Substitutions in a nanobody against an RTX toxin-activating lysine-acyltransferase

Target, the RTX toxin-activating lysine-acyltransferase from Rhodobacterales (possibly a single domain of it): MHEPGHFADRAARHFAALRQRDRGGSDPKPPFPDGWFDLDAGLYADFGAMFYLAALVPFHAGRSLAAATSTFEPALRLGQYHIFRSDGFPRAFVSWAGLSPEVERRLALKRTPLRAEEWNGGPSVWLIDFVAPFGHMREIVPRLTENPALRRLRALWLTEGSDSYRIIEWTRAAAGGRVDERVFSPARFARHLDES

Starting nanobody (VHH), numbered sequentially rather than by an antibody scheme: DVQLVESGGGLVHPGGSLRLSCAASGRISDDYAMGWFRQAPGKDREFVAAIKWSNGNAYYADSVQGRFTISRDNDKNSVYLQMNSLKPEDTAVYYCAAAGLGVGFNRPQLWGYWGRGTQVTVSS

Folding the sequences together gives this model.
């Protein structure tokens, strides 16, 4: 991370350089500095859809832009998300992470935010964002269980208006088999992890 | 269920180009990603490139960024990998694969559908 004053100056010089090369007809463009505008147009479109959909859900609408960005961007960059569309319009999105044992325990017990490098640090798949302001929940959940290789999926369940939460675990014994659902308190989940 | 068949592999000199094709039969849902993995002798299978079926957004391993291009053809139910500036270290069996929700590109064991593979050899 660079100093704030350096960022603005570096950005100005970078855009000035791009304008000079465009006037000269040059094919090669200078690369953006790491983390600056380095997403393709299609990825920016998906990023915009995530923010738009989140703005329609009260839980997300109250978050700072920085907080929302910190969870949307890693999923976007890793391709660990999907935006459900109908008639070309975004209706819902989901995101997921593959967590290490240490990180999933921390998420389950302390609910601290994931760092970007933790989103794909292990084999335990967790649903992270599930944003469906138009009521498409019943259409999305079956899609999560259609992957024959995915034998276990976990999520935090937060009830609006309550400070309590649960962990939901979906499992199947064999590819294509019946999906079983278990619900844990945080304390029971900690013991569940220790017994594994 | 989805069945995947790769083609287009072969022998090529360093600096050369090849285009791999993968035809899918059966249902490919919009929420799937399709892509390519490769496995060199004695090494683990590694991610090469993927494309989201719904919108064509593409992802690449660092080792192939700028040299390989993945694309799709919805009408032919197919994905392609254009491989340019090939190097000897690109020698491997290339596998077409498809994944539903819940998986990551660096977790090949969680991808649900695989082709049988096609050999690419980059050699003088």
């Amino acid at each position: 991370m660079h100093e704030p004053g350096h960022f603005a100056d570096r950005a100005a010089r970078h855009f000035a350089a791009l304008r000079q090369r465009d006037r000269g007809g040059s094919d090669p463009k200078p690369p953006f500095p790491d983390g600056w505008f380095d997403l393709d147009a299609g990825l920016y479109a998906d990023f915009g859809a995530m923010f738009y959909l989140a703005a329609l859900v009260p839980f997300h609408a109250g978050r700072s832009l920085a907080a929302a960005t910190s969870t949307f961007e890693p999923a976007l960059r890793l391709g660990q998300y999907h935006i459900f569309r109908s008639d070309g319009f975004p209706r819902a999105f989901v995101s997921w992470a593959g967590l290490s044992p240490e990180v999933e325990r921390r998420l389950a017990l302390k609910r601290t935010p994931l760092r970007a490098e933790e989103w794909n640090g292990g084999p335990s798949v967790w649903l992270i964002d599930f944003v469906a302001p138009f009521g498409h929940m019943r259409e999305i959940v079956p899609r999560l269980t259609e992957n024959p290789a995915l034998r276990r999926l976990r999520a935090l369940w937060l009830t609006e208006g309550s400070d309590s939460y649960r962990i939901i675990e979906w499992t199947r014994a064999a590819a294509g088999g019946r999906v079983d659902e278990r619900v844990f308190s945080p304390a029971r989940f900690a013991r569940h992890l220790d017994e594994s | 269920d989805v069945q995947l068949v790769e083609s287009g592999g072969g022998l090529v000199h360093p600096g050369g180009s090849l285009r791999l094709s993968c035809a899918a039969s059966g249902r490919i849902s919009d929420d799937y990603a399709m892509g390519w993995f490769r496995q060199a002798p004695g090494k683990d299978r590694e991610f090469v490139a993927a494309i989201k079926w719904s919108n064509g957004n593409a992802y690449y391993a660092d080792s192939v960024q700028g040299r390989f291009t993945i694309s799709r053809d919805n009408d032919k139910n197919s994905v392609y990998l254009q491989m340019n500036s090939l190097k000897p270290e690109d020698t491997a069996v290339y596998y077409c694969a498809a994944a539903g929700l819940g998986v990551g590109f660096n977790r090949p064991q969680l991808w649900g559908y695989w082709g049988r593979g096609t050999q690419v050899t980059v050699s003088s």

All structures were predicted, and every effect on binding was judged from those computed interfaces rather than measured.

Trial 1. With W111A in CDR3, the predicted complex was likely far looser than with the starting design. Binder W111 had only grazed target A149, and the alanine did the same, so the contacts did not explain the loss. One possibility was that the large indole ring supported the shape of CDR3 from within the nanobody. The starting design remained the current lead.

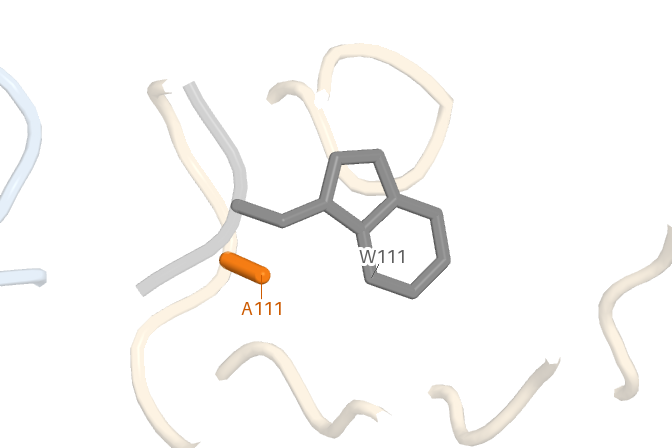
W111A, with the old side chain in gray and the new one in orange; target residues, blue in the close-ups, were too distant to be drawn here. The close-ups each come from a single predicted structure, whose polar contacts are dashed; a bond that most other predictions lack is treated as absent in the text.

Trial 2. N57R, in CDR2, appeared to improve predicted binding to the target. Binder N57 had rested against target G42 and L43, with hydrogen bonds to D46 and the G42 backbone. Arginine gave up the bond to D46, kept the rest and formed a salt bridge with D40 in a target loop. In CDR3, binder R107 gained hydrogen bonds to target N120, and binder L110 settled against target V125. Binder D31 also no longer lay near the like charge of target E146. The longer reach toward D40 plausibly helped, though these distant adjustments may have contributed. N57R was carried forward in the current lead.

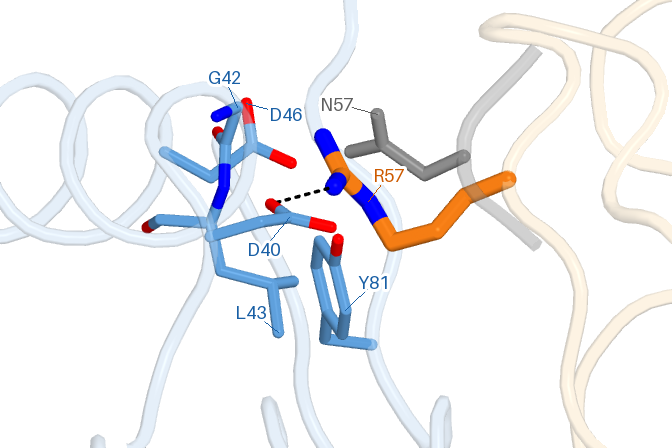
N57R, shown with target D40, G42, L43, D46 and Y81.

Trial 3. When D31L was made in CDR1, recognition of the target was predicted to deteriorate. Binder D31 had lain against target H82 and formed a salt bridge with R143 on a target helix, whereas leucine found no consistent partner. In CDR2, binder R57 also lost its hold on target G42, and binder Y59 lost its hydrogen bond to the target L76 backbone. A hydrocarbon side chain cannot pair with an arginine's charge as a carboxylate does, which probably accounted for part of the decline. The substitution was dropped.

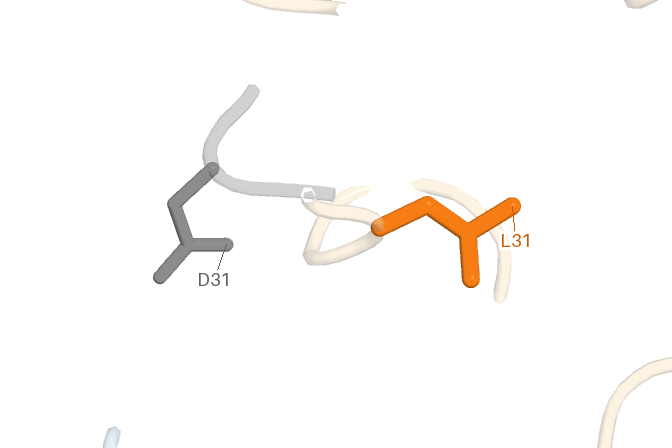
D31L, with the old binder laid onto the new pose and no target residue near enough to draw.

Trial 4. With R57Y in CDR2, the modelled complex was likely about as tight as with the current lead. Tyrosine lost the arginine's salt bridge to target D40 and its contacts with G42, including the backbone hydrogen bond, but lay against both D40 and L43. This suggested that a positive charge was not essential here. Arginine and tyrosine both reached D40 while covering L43, which the original asparagine had not done, so reach may have mattered more. The current lead kept R57.

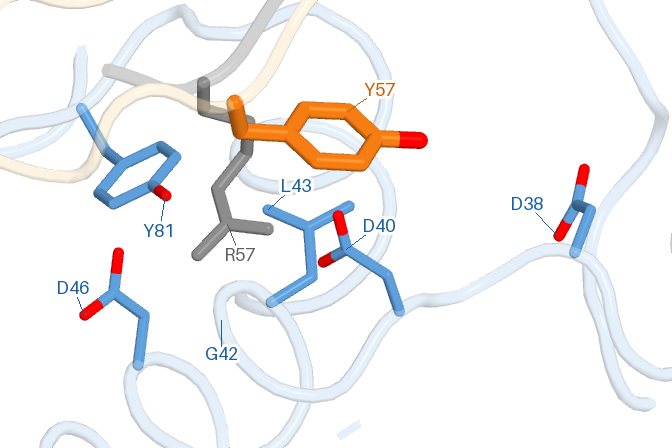
R57Y, shown with target D38, D40, G42, L43, D46 and Y81.

Trial 5. L110A, in CDR3, appeared to have essentially no effect on computed binding. Binder L110 had leaned on V125 in a target strand and hydrogen-bonded through its backbone to target N147. Alanine only brushed target N147 and A149. Since these interactions could be given up at no evident cost, this small hydrophobic contact seemed to contribute little. L110 was retained.

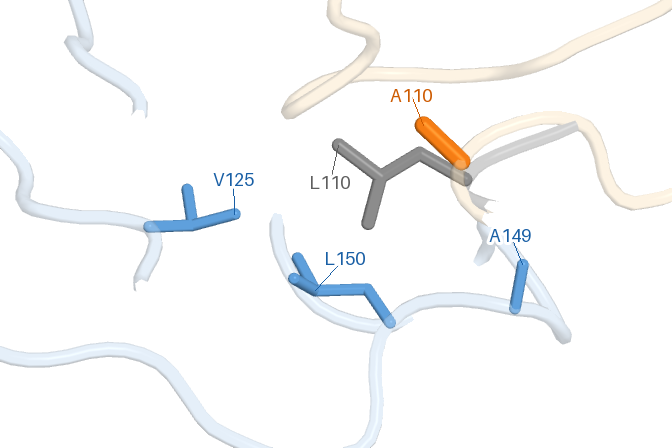
L110A, shown with target V125, A149 and L150.

Trial 6. Once Y59D was introduced in CDR2, predicted recognition of the target deteriorated. The ring of binder Y59 had covered target L78 and G79, and the residue had hydrogen-bonded to the L76 backbone. Aspartate made only glancing contact with target R77. Binder R57 shifted as well, leaving target D40 and G42 to bond with the backbone of L76 and R77, while binder K52 gained contact with target G79. The short, charged side chain probably could not cover this helix end as the ring had, and the rearrangement did not make up the difference. The current lead was unchanged.

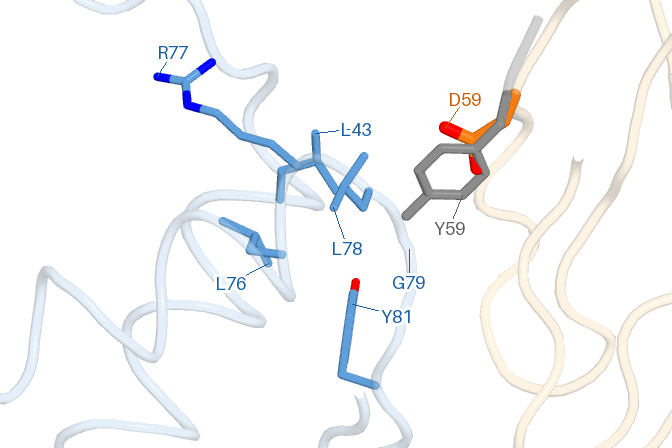
Y59D, shown with target L43, L76, R77, L78, G79 and Y81.

Trial 7. The predicted complex of the target and the binder bearing R107N, in CDR3, was likely no tighter or looser than with the current lead. Binder R107 had lain against target G122, with hydrogen bonds to the N120 side chain and the backbones of N120 and G122. Asparagine merely skimmed target P123, and neighbouring binder N106 lost its own bond to N120. Polar bonds on a loop often do little more than replace bonds to water, which may be why these were dispensable. R107 stayed.

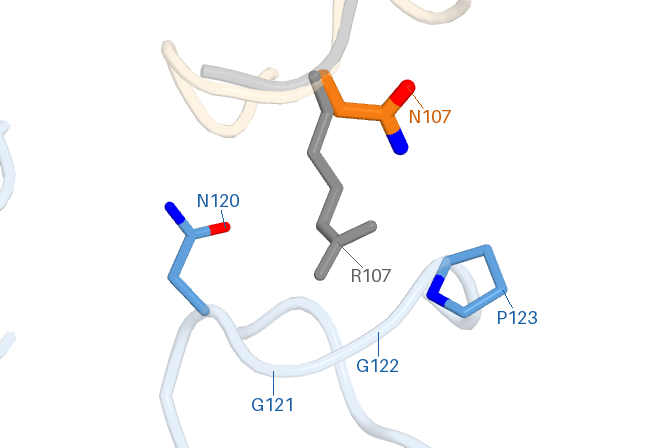
R107N, shown with target N120, G121, G122 and P123.

Trial 8. L101D, in CDR3, appeared to impair predicted binding severely. Binder L101 had nestled among target H82, W96, R143 and L144, where strands meet a helix, and its backbone had hydrogen-bonded to N147. The variant could not be placed reliably on the target, so no contacts could be assigned to the aspartate. A reasonable inference was that this largely nonpolar site could not repay the cost of stripping water from a carboxylate, even with R143 nearby. The substitution was discarded.

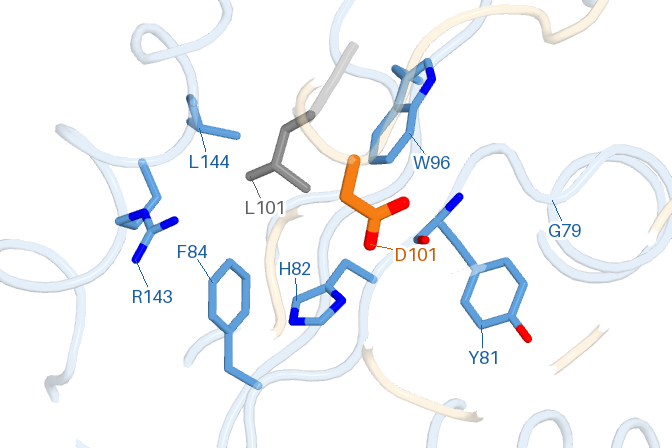
L101D laid onto the earlier design's pose, with target residues including H82, F84, W96, R143 and L144.

Trial 9. With G104S made in CDR3, recognition of the target was predicted to improve. Binder G104 had made only faint contact with target Q80, W96 and N120. Serine hydrogen-bonded to both Q80 and N120, linking separate target loops. Its small hydroxyl side chain apparently fitted a space that glycine had left empty, and it may also have made CDR3 less flexible. The gain came even though binder R57 lost its contacts with target G42 and binder F105 drew away from target L78. G104S joined N57R in the current lead.

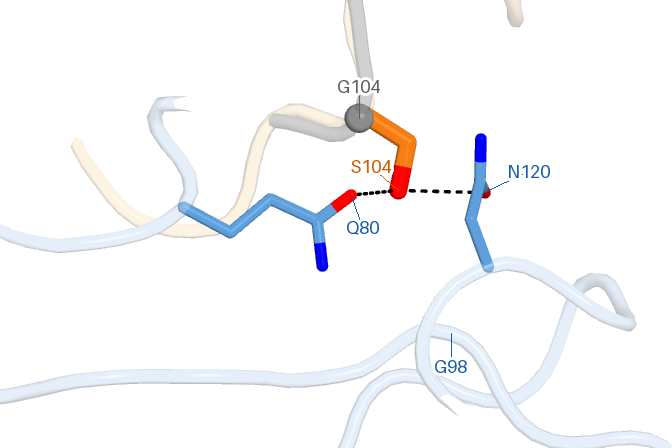
G104S, shown with target Q80, G98 and N120.

Trial 10. With G112A in CDR3, the computed complex was likely no different in strength from that of the current lead. Binder G112 had sat at the fringe of target N147, P148 and A149, and the added methyl group came to rest on P148. The backbone of binder G100 gained a hydrogen bond to target N147, but binder Y113 lost its contact with P148. The changes looked like an even exchange, and the substitution was not carried forward.

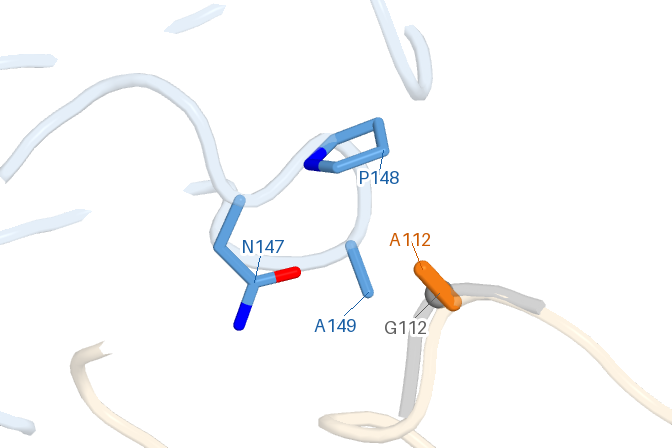
G112A, shown with target N147, P148 and A149.

Trial 11. D30S, in CDR1, appeared to leave predicted binding as it was. Aspartate and serine alike scarcely reached target H82. Unlike its neighbour D31, binder D30 had no salt bridge to the target, which probably explained why its charge could be removed without cost. The current lead kept D30.

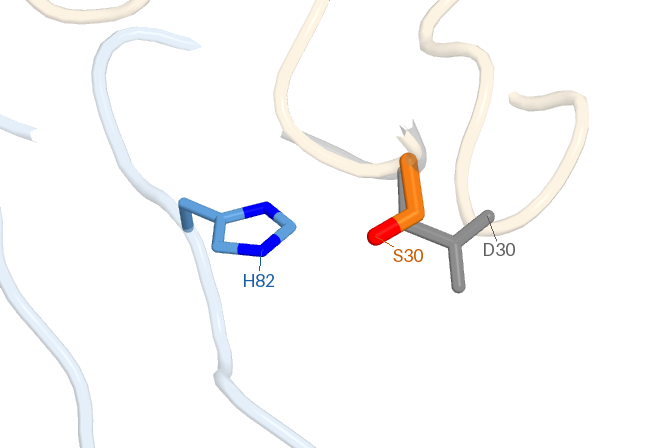
D30S, shown with target H82.

Trial 12. When L101Y was made in CDR3, modelled recognition of the target deteriorated sharply. Tyrosine kept the leucine's contacts with target W96 and L144 and the backbone hydrogen bond to N147. It reached target V94 but lost H82 and R143, and binder D31 came close to the like charge of target E146. The longer, rigid ring with its polar tip probably fitted the site poorly and disturbed its surroundings. Together with L101D, this suggested that the site selected for leucine's shape as well as its nonpolar character. L101 was retained.

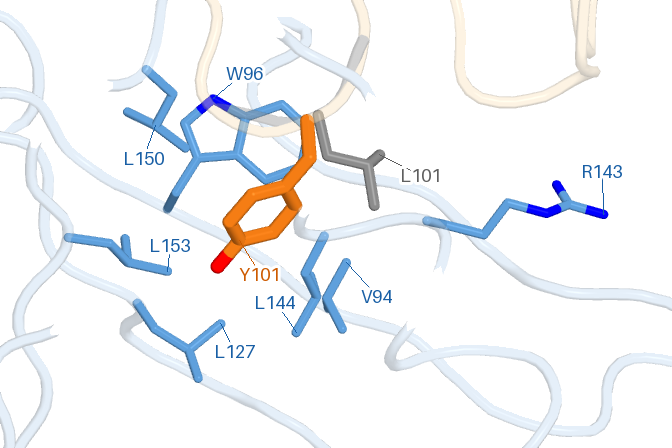
L101Y, shown with target residues including V94, W96, R143 and L144.

Trial 13. The predicted complex with the binder bearing D31N, in CDR1, was likely much looser than with the current lead. The contact with target H82 and the salt bridge to R143 disappeared, and the nanobody adopted a different pose in which its N31 lay against target L43. Asparagine is nearly the size of aspartate but is neutral. Since leucine had also fared worse here, the negative charge seemed to be the important feature, perhaps because it helped orient the binder. The substitution was rejected.

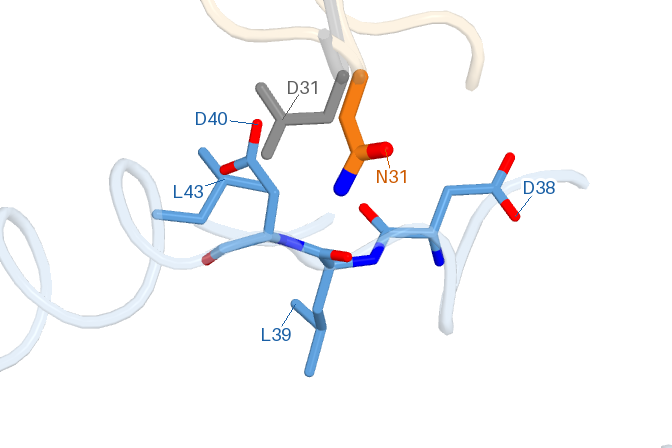
D31N, with the old binder laid onto the new pose and target D38, L39, D40 and L43 drawn.

Trial 14. Q109E, in CDR3, appeared to make no real difference to computed binding. Both glutamine and glutamate lay just within reach of target A149, so the new charge had no evident partner. Binder R107 lost its hydrogen bonds to target N120, in keeping with the earlier sign that they were expendable. Q109 stayed in the current lead.

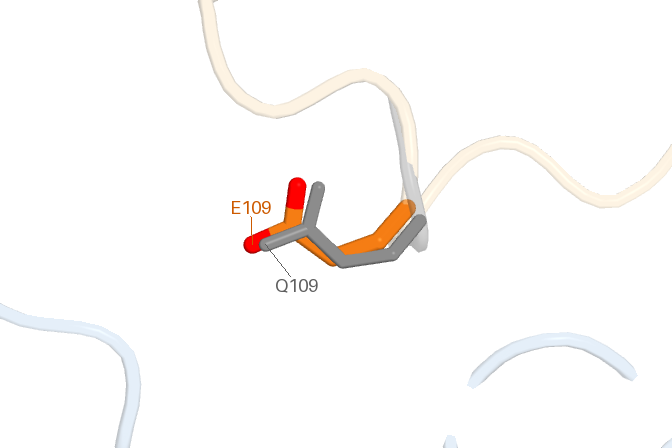
Q109E, with no target residue close enough to be shown.

Trial 15. With N55S made in CDR2, recognition of the target was predicted to continue largely unaltered. Binder N55 had hydrogen-bonded to target D46 and Y81, while the shorter serine made no lasting contact. These bonds apparently added little net benefit, possibly because water could satisfy the same groups. The substitution was not kept.

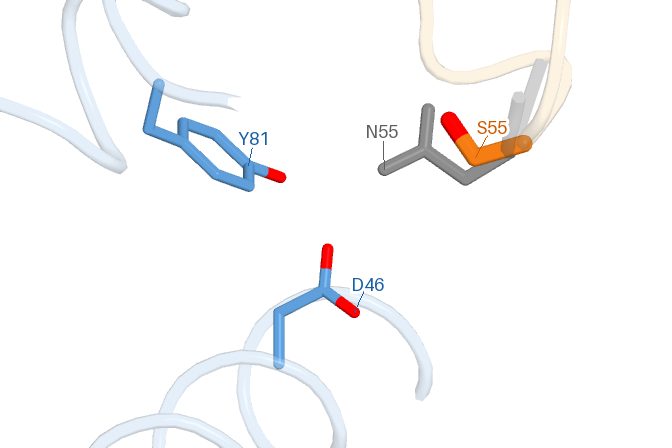
N55S, shown with target D46 and Y81.

Trial 16. With Y59L in CDR2, the modelled complex was likely far looser than with the current lead. Binder Y59 had stretched across target R77, L78 and G79 and hydrogen-bonded to the L76 backbone. Leucine lost the bond and hardly met that surface. As with Y59D, binder R57 turned to the backbone of target L76 and R77 and gave up its salt bridge to D40. Neither a charged nor an aliphatic replacement had served, which pointed to a need for tyrosine's flat ring, its hydroxyl or both. Y59 was retained.

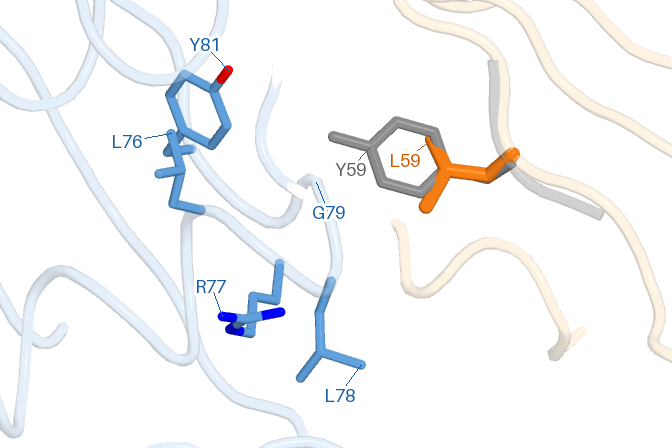
Y59L, shown with target L76, R77, L78, G79 and Y81.

The best design overall carried N57R and G104S. It was predicted to bind far better than the starting nanobody, and its interface was modelled with confidence.

Final sequence: DVQLVESGGGLVHPGGSLRLSCAASGRISDDYAMGWFRQAPGKDREFVAAIKWSNGRAYYADSVQGRFTISRDNDKNSVYLQMNSLKPEDTAVYYCAAAGLGVSFNRPQLWGYWGRGTQVTVSS

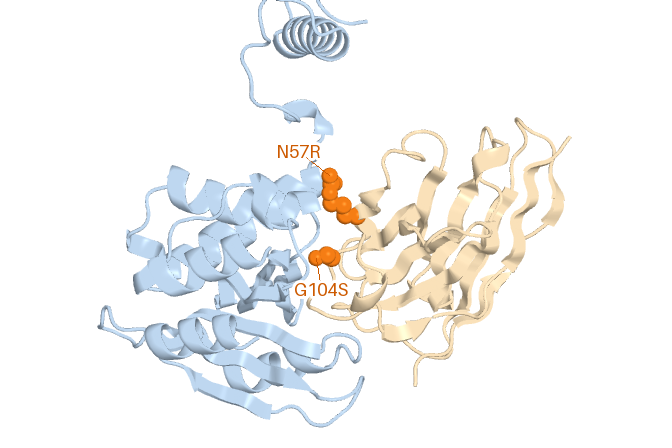
The whole final complex, with the target in pale blue, the binder in pale orange and the side chains that differ from the start as orange spheres.

The predictions favored an interface carried by binder L101, D31 and Y59. Position 101 called for a nonpolar side chain of leucine's size among target H82, W96, R143 and L144. Position 31 called for a negative charge facing target R143, and position 59 for a tyrosine along target L76 to G79. Binder W111 was also worth preserving, although it had little contact with the target. Predicted binding improved with a small hydrogen-bonding serine at binder position 104, between target Q80 and N120, and with a long side chain at binder position 57 reaching target D40 and L43, where tyrosine did about as well as arginine.

The changes to avoid in the binder, according to the predictions, were neutralizing D31, placing an acidic or bulky aromatic residue at 101, replacing Y59 with a shorter non-aromatic residue, and cutting W111 back to alanine. Binder positions 30, 55, 107, 109, 110 and 112 each tolerated the one substitution tried there, even where hydrogen bonds were lost, so a contact in the model was not by itself evidence that predicted binding depended on it.